# Binder design against a TauD/TfdA-like domain-containing protein

The binder covers a surface made mostly of loops and helical stretches, where lysines and arginines lie among aromatic and aliphatic side chains. This surface belongs to the target, a bacterial TauD/TfdA-like domain-containing protein.

Target sequence: MTTQAPQLRPLGAALGTEALGIDLSKPLEDGIFAWIQGVFAEHPVLVFRDQDVGAAELAAFGRRFGTPRPHALIKYRHADCPEVSWLTNVDETGKTDWYGVKRATDWHTDSTYEDTLPLLAMLHAKEVPSEKGGTMFADMGAAFEALPEARKQLLSGLTGLHGRSTGPAGERLYGDDKGVTEKKYQEVPWPAVTRHPVTGRPILFVNPMHTHGFVGMKREEAWPLIEELAEHATQERFVYYHRWRVGDVLMWDERATMHRGAGDYRPNERRIMLRTIVYLN

Starting minibinder, 90 residues: MEPKLAAKLVRELESGDELIVDLYRKGDNVIIIAFINGKKVASVEVNLTEDYEEKTMDLMFRVFGPSDDDVDAVETYELVVKQLDKIKAQ

The predicted pose of the binder on its target:
Amino acid sequence: MTTQAPQLRPLGAALGTEALGIDLSKPLEDGIFAWIQGVFAEHPVLVFRDQDVGAAELAAFGRRFGTPRPHALIKYRHADCPEVSWLTNVDETGKTDWYGVKRATDWHTDSTYEDTLPLLAMLHAKEVPSEKGGTMFADMGAAFEALPEARKQLLSGLTGLHGRSTGPAGERLYGDDKGVTEKKYQEVPWPAVTRHPVTGRPILFVNPMHTHGFVGMKREEAWPLIEELAEHATQERFVYYHRWRVGDVLMWDERATMHRGAGDYRPNERRIMLRTIVYLN
Amino acid sequence: MEPKLAAKLVRELESGDELIVDLYRKGDNVIIIAFINGKKVASVEVNLTEDYEEKTMDLMFRVFGPSDDDVDAVETYELVVKQLDKIKAQ
């Protein structure tokens, strides 16, 4: 295969950029990897089409950026490469895996309830439905920039509180505010506005799945604000719907986006991806 | 016809909370009721002649939330489906 010099091609108006001329099945030269890093800083959803790679090559690419971590659920770990997991709507017998169908179909940012944030994540499409079955991404930097100045100033002074599924979209039935459990919400603090570590751009760092409050703000005030921000940030002008092709490797910046599965495909059609989530060393 | 208790699952969750899932059979229907620390949090009714796996997963999402990578949700789902399979085979 003759590889041309790396180039970029827009895929969507808000987000979504294709990187052409890169073969992820082979070790990347340092100059090409540096180019990818620079592009990714400006293009937080980056797509490499037509990649003929397996779990080992995907993991090796992820290791250039940081540390891929194994999936919490052992059953989804790739047998030969536990740093990579299956995202699949079918089990080993070919029967529908309803967890796979329904997981991750609400707007979220991964792992904001943990002490460390993921840097990026990747999906590699092995099988895709005949229609739809996309993944949606919201540009949280553009969303912040478009807010009224008063909202920008308010948010810049706030610290968000994060816990697993404790936000308005993800509220667990046995949370403290329902009086049914003694479990306390996790209260992992992150600024409501962060700065991209490379570009310095401000980013709205609030998601409706895991953000449940702000320091010093009552719930009856915080929840409507979180919902307002989520509704704002997921307007069509900030959102990219990625239409999967077999062989796609899509990489996204966990610190700069929200995402969700579109949940719009027929569950009896196969949708099978390899996934890795990469943390800073 | 009155529902009869057909199965009971008891689990300690990662949080330390106690989950109880009761399965009450009434003919071809099973009422699945989830309790956290003794308080009812959600229920669903499934029909054993139909595909009951989807509704069971919907119950898990009502109990645990829809977040990704939830070990408690997936493991509970698998145990409940296994019990439904056993009840159906009777």

All structures and binding effects here are computed predictions, not measurements. Each mutant is made from the running best, initially the starting design, and compared with it.

## The sheet, the first helix and the loop beyond it

Would Ile36→Met give a better binder than the starting design? No, an equivalent one is predicted. On the binder's third strand, Ile36 rests against target Tyr174, whereas methionine finds no lasting partner. That contact appears dispensable, and the running best is unchanged.

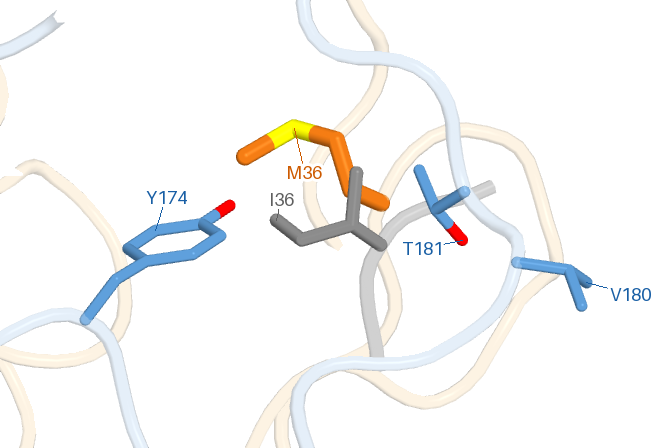
Ile36→Met, with the old side chain gray, the new one orange and target Tyr174, Val180 and Thr181 blue. The close-ups each come from a single predicted structure, whose polar contacts are dashed; some don't hold up in repeat predictions, and the text doesn't count them.

Does Asp68→Asn make the binder better or worse? Neither: predicted binding stays comparable. In the loop between the binder's helices, Asp68 forms salt bridges with target Arg103 and Arg275. Neutral asparagine keeps only the backbone hydrogen bond to target Arg164, so this charge seems less important than it looks. Aspartate stays.

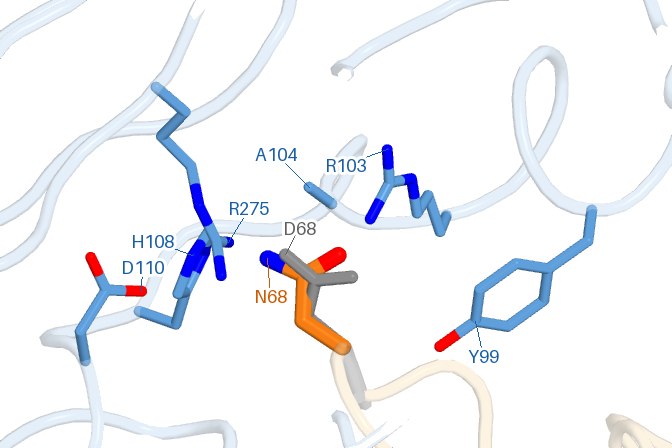
Asp68→Asn beside target Tyr99, Arg103, Asp110 and Arg275.

How does Phe64→Tyr fare against the running best? About equally in the prediction, and it is not adopted. This first-helix position loses its backbone hydrogen bond to target Arg172, and tyrosine only grazes that residue and target Ser165. The added hydroxyl brings no evident benefit.

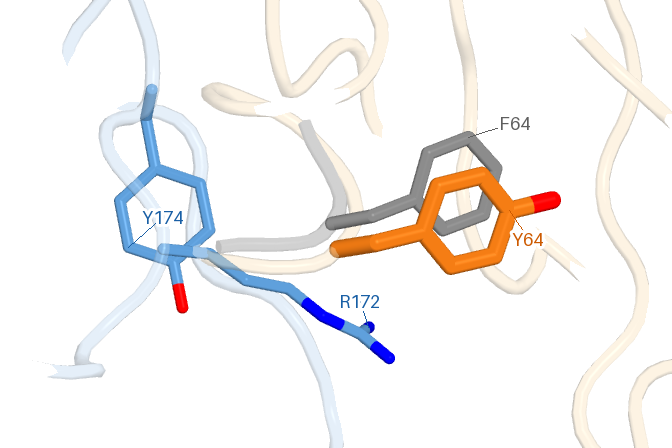
Phe64→Tyr with target Arg172 and Tyr174.

How do Lys39→Met, Phe64→Glu and Pro66→Asn together affect the favorability of binding? It is predicted to fall sharply, and all three are discarded. Beforehand, binder Lys39 on the fourth strand touches target Val180, Phe64 bonds through its backbone to target Arg172, and loop residue Pro66 lies against target Gly170 and Met209. The mutant cannot be placed reliably on the target, so contacts cannot explain the loss.

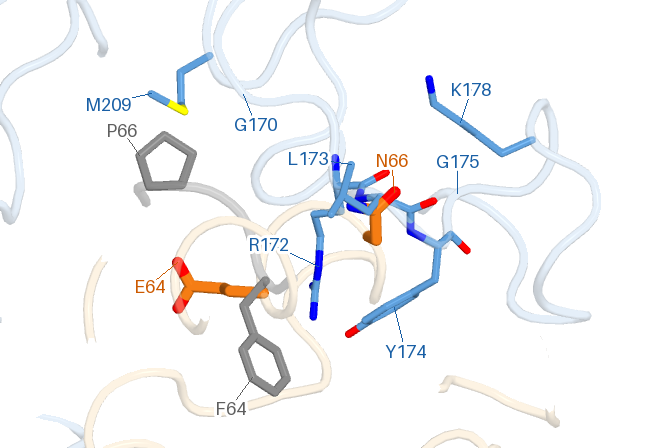
Pro66→Asn and Phe64→Glu, overlaid on the earlier design's pose, near target Gly170, Arg172 and Met209.

## The second helix and the margins of the interface

How do Asn37→Asp, Asp51→Glu and Ala73→Leu rate as a set? Beneficial, the prediction suggests, and this mutant becomes the running best. Binder loop residue 51 goes from brushing target Trp98 to hydrogen bonding with it, plausibly through glutamate's longer reach. In the second helix, binder Leu73 meets target Tyr99, where alanine had no stable contact. Binder loop residue 37 loses a faint contact with target Thr181, and binder Asp17 gains a salt bridge to target Lys184. No single substitution can take the credit.

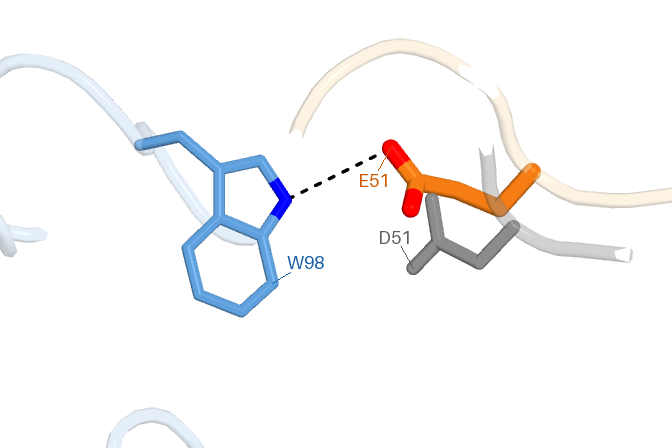
Asp51→Glu next to target Trp98.

Would Thr76→Val improve on the running best? No, it is modelled as equivalent. Neither side chain at this second-helix position steadily engages the target, which may be why trading a hydroxyl for a methyl matters little. Threonine stays.

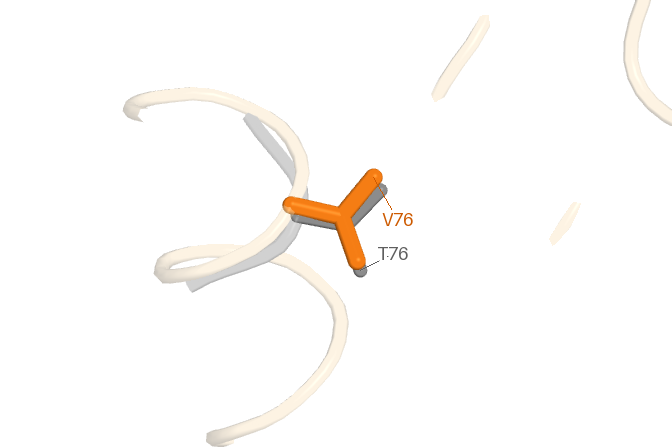
Thr76→Val, with no target residue close enough to draw.

Is the binder better or worse with Lys8→Arg? Neither, by prediction, so lysine remains. Both residues are positive, and neither holds on to the target from this first-strand site. Binder Asp17 loses its link to target Lys184 at no apparent cost.

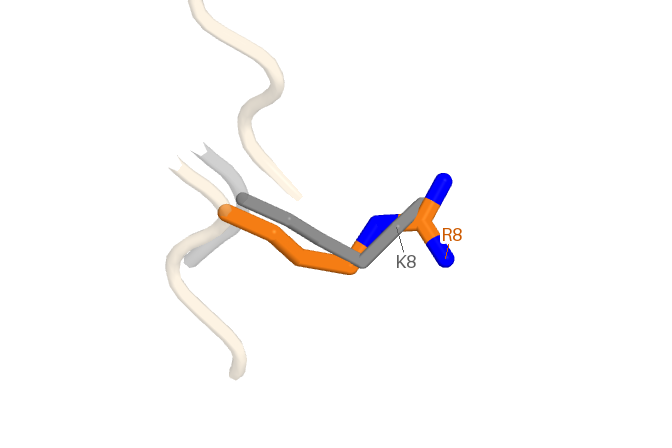
Lys8→Arg, with no target residue in drawing range.

How does Lys40→Arg compare with the running best? It is expected to fare about equally and is left behind. On the fourth strand, lysine skims target Asp177, while arginine has no consistent partner. Contacts in the binder's interhelical loop rearrange, with both gains and losses.

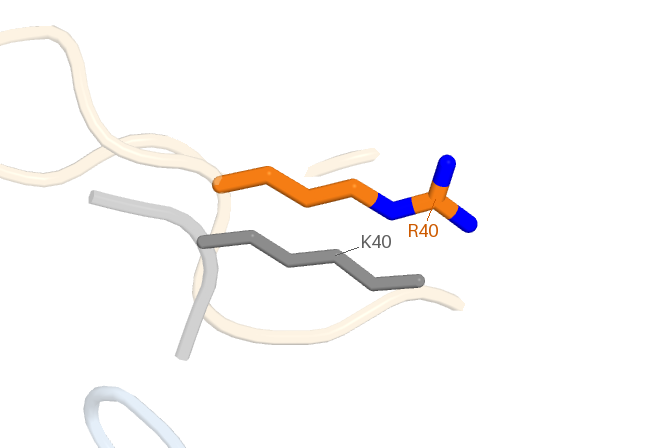
Lys40→Arg, with no target residue near enough to show.

## The helix faces and their connecting loop

What do Glu54→His, Arg62→Gln and Leu73→Phe in the binder do to the favorability of binding? It drops steeply in the prediction, and none is kept. In the first helix, His54 still lies against target Trp98 and Lys102, but a hydrogen bond replaces the salt bridge to that lysine. Binder Gln62 hardly reaches target Leu73, which arginine pressed against, while binder Phe73 maintains contact with target Tyr99. The lost charge pair is a plausible cause, though this mutant does not isolate it.

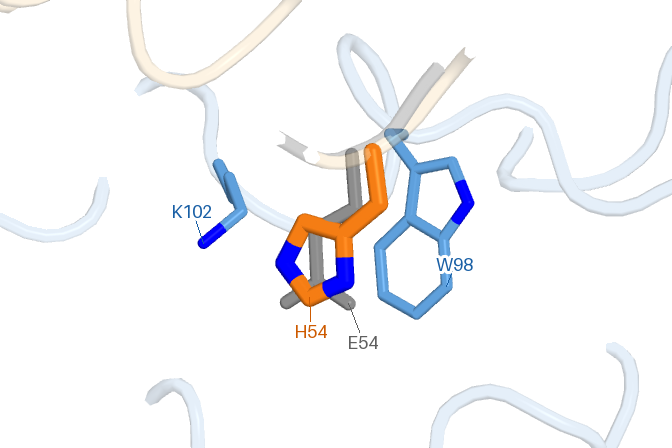
Glu54→His with target Trp98 and Lys102.

How should Lys39→Glu, Pro66→Glu and Ser67→Pro be rated together? Most likely harmful to predicted binding, so they are dropped. Binder residue 39 loses its contact with target Val180 and its salt bridge to target Asp177. Binder Glu66 finds new partners, including target Ala104 and Tyr174, but Pro67 lacks serine's backbone hydrogen bond to target Tyr99. The binder also shifts on the target, so the new contacts may come at the expense of overall fit.

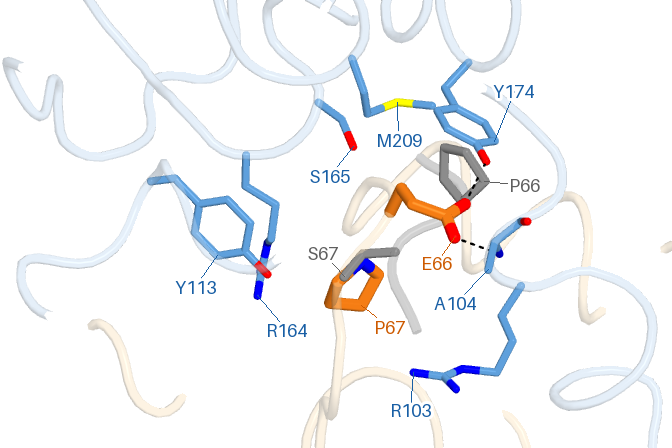
Pro66→Glu and Ser67→Pro among target Arg103, Ala104, Arg164, Ser165 and Tyr174.

Would Ser67→Ala yield a better binder? Yes, a better one is predicted, and it becomes the running best. Alanine gives up the backbone bond to target Tyr99 but nestles against target Ser165 as well as Arg164. Binder Asp68 now hydrogen bonds to target Tyr99 and touches target Ala104, and binder Asp69 gains a salt bridge to target Arg103. A small nonpolar side chain may help the whole loop settle.

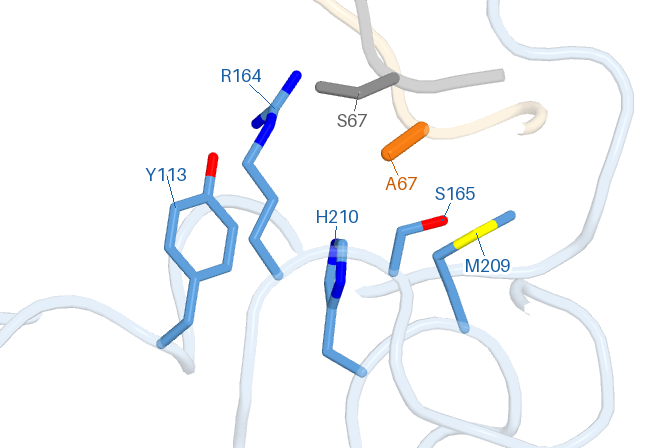
Ser67→Ala near target Arg164, Ser165, Met209 and His210.

## Charged residues on and around the first helix and sheet

Does Glu54→Lys make a better or a worse binder? A far worse one, as computed, so glutamate stays. Lysine still touches target Trp98 but loses both the packing and the salt bridge with target Lys102. Repulsion between the lysines is a reasonable inference, and a need for negative charge here would also fit the histidine-containing mutant.

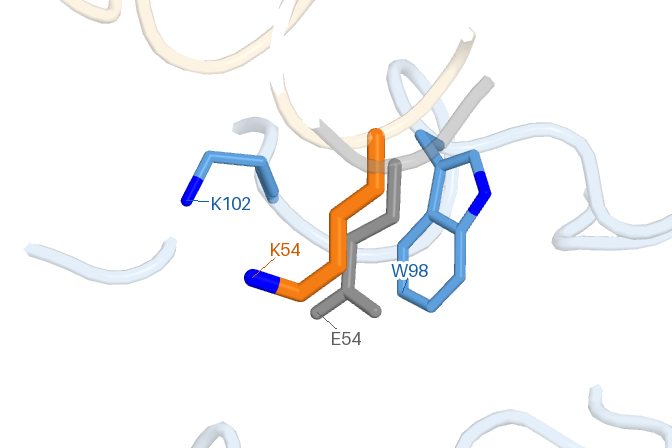
Glu54→Lys beside target Trp98 and Lys102.

How does Asp17→Ser fare? About as well as the running best in the model, and it is not taken up. On the binder's second strand, Asp17 at this point forms a salt bridge with target Lys183, whereas serine makes no lasting contact. A new bridge from binder Arg62 to target Asp176 may compensate, or the old one may contribute little.

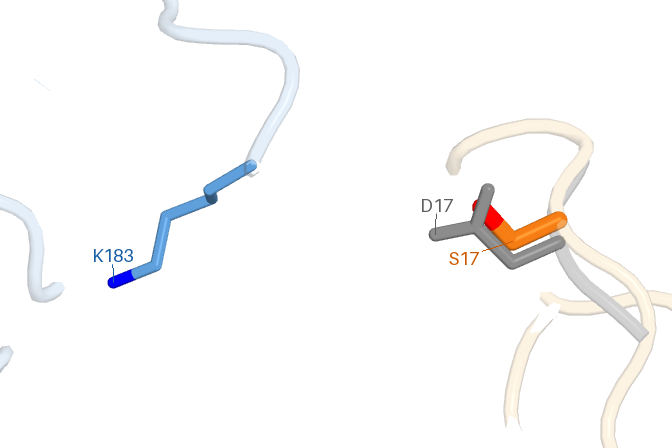
Asp17→Ser with target Lys183.

How does Glu51→Ile affect the favorability of binding? It is predicted to go down greatly, and glutamate is retained. Isoleucine's side chain cannot hydrogen bond to target Trp98 and scarcely meets it. Farther away, binder Asp69 loses its bridge to target Arg103. This loop position appears to need a polar group with enough reach.

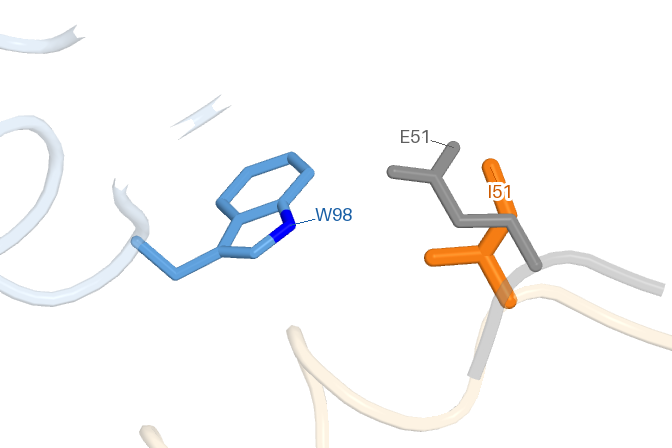
Glu51→Ile next to target Trp98.

## The interhelical loop and the second helix

How does Ala67→Val rate? Probably harmful to modelled binding, so alanine stays. Valine touches the same target residues, Arg164 and Ser165, but neighboring binder Asp68 loses its hydrogen bond to target Tyr99 and its packing against target Arg103 and Ala104. The branched side chain may nudge the loop out of place.

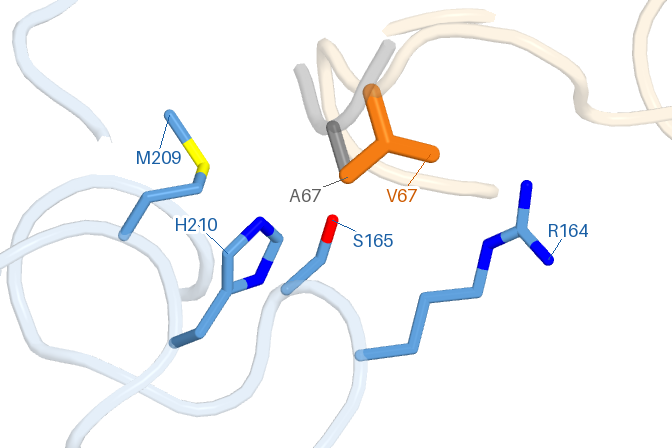
Ala67→Val among target Arg164, Ser165, Met209 and His210.

Would Asp69→Glu deliver a better binder? No, a worse one is expected, and it is set aside. Glutamate keeps the salt bridge to target Arg275 but loses the one to target Arg103 and the hydrogen bond to target His71. New bonds to target Ala72 and Arg164 apparently do not make up the difference. Since the charge is unchanged, length seems to matter at this loop site.

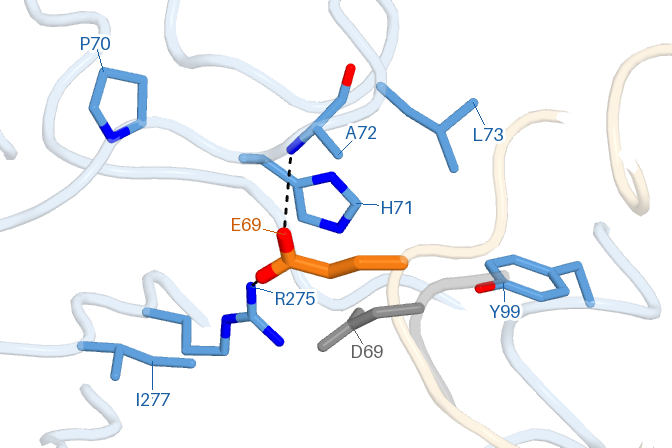
Asp69→Glu with target His71, Ala72, Tyr99 and Arg275.

Do Asp17→Ser, Ala67→Ile and Glu78→Leu leave the binder better or worse? Worse, by prediction, and the running best stands. Binder Ser17 lacks the bridge to target Lys183, and second-helix Leu78 forfeits one to target Lys75. Binder Ile67 still meets target Arg164 and Ser165. Serine alone is neutral, which points toward bulk at 67 or the lost charge at 78, but these cannot be separated.

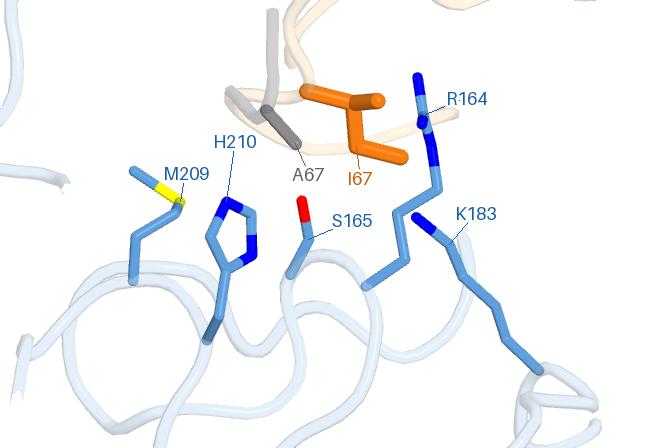
Ala67→Ile near target Arg164, Ser165, Lys183 and Met209.

## What this target wants from a binder

The best design overall carries Asn37→Asp, Asp51→Glu, Ser67→Ala and Ala73→Leu. It is predicted to bind far better than the start, with a confidently modelled interface.

Final sequence: MEPKLAAKLVRELESGDELIVDLYRKGDNVIIIAFIDGKKVASVEVNLTEEYEEKTMDLMFRVFGPADDDVDLVETYELVVKQLDKIKAQ

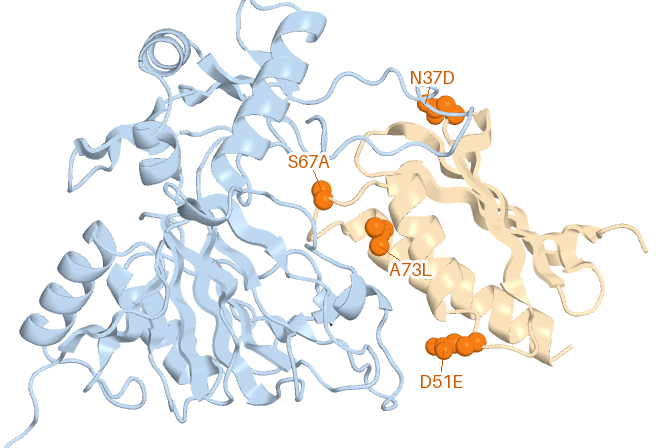
The final complex, with the target pale blue, the binder pale orange and side chains that differ from the start as orange spheres.

The predictions favor glutamate at binder position 51, reaching target Trp98, and at 54, pairing with target Lys102. In the interhelical loop, they favor a small alanine at 67 and a short aspartate at 69, the latter engaging target His71, Arg103 and Arg275.

In the model, binder Met57, Phe61, Leu73 and Val74 supply nonpolar packing around target Tyr99, while binder Glu53, Asp58 and Glu78 pair with target lysines. None of these is tested alone. Salt bridges are not equally valuable, since binder positions 17 and 68 can each lose their charge with little predicted effect.

The predictions argue against a positive charge at binder position 54, a hydrophobic replacement at 51, branched bulk at 67 and a longer acid at 69. They also suggest caution with binder Lys39 and Pro66, although these are changed only in combination.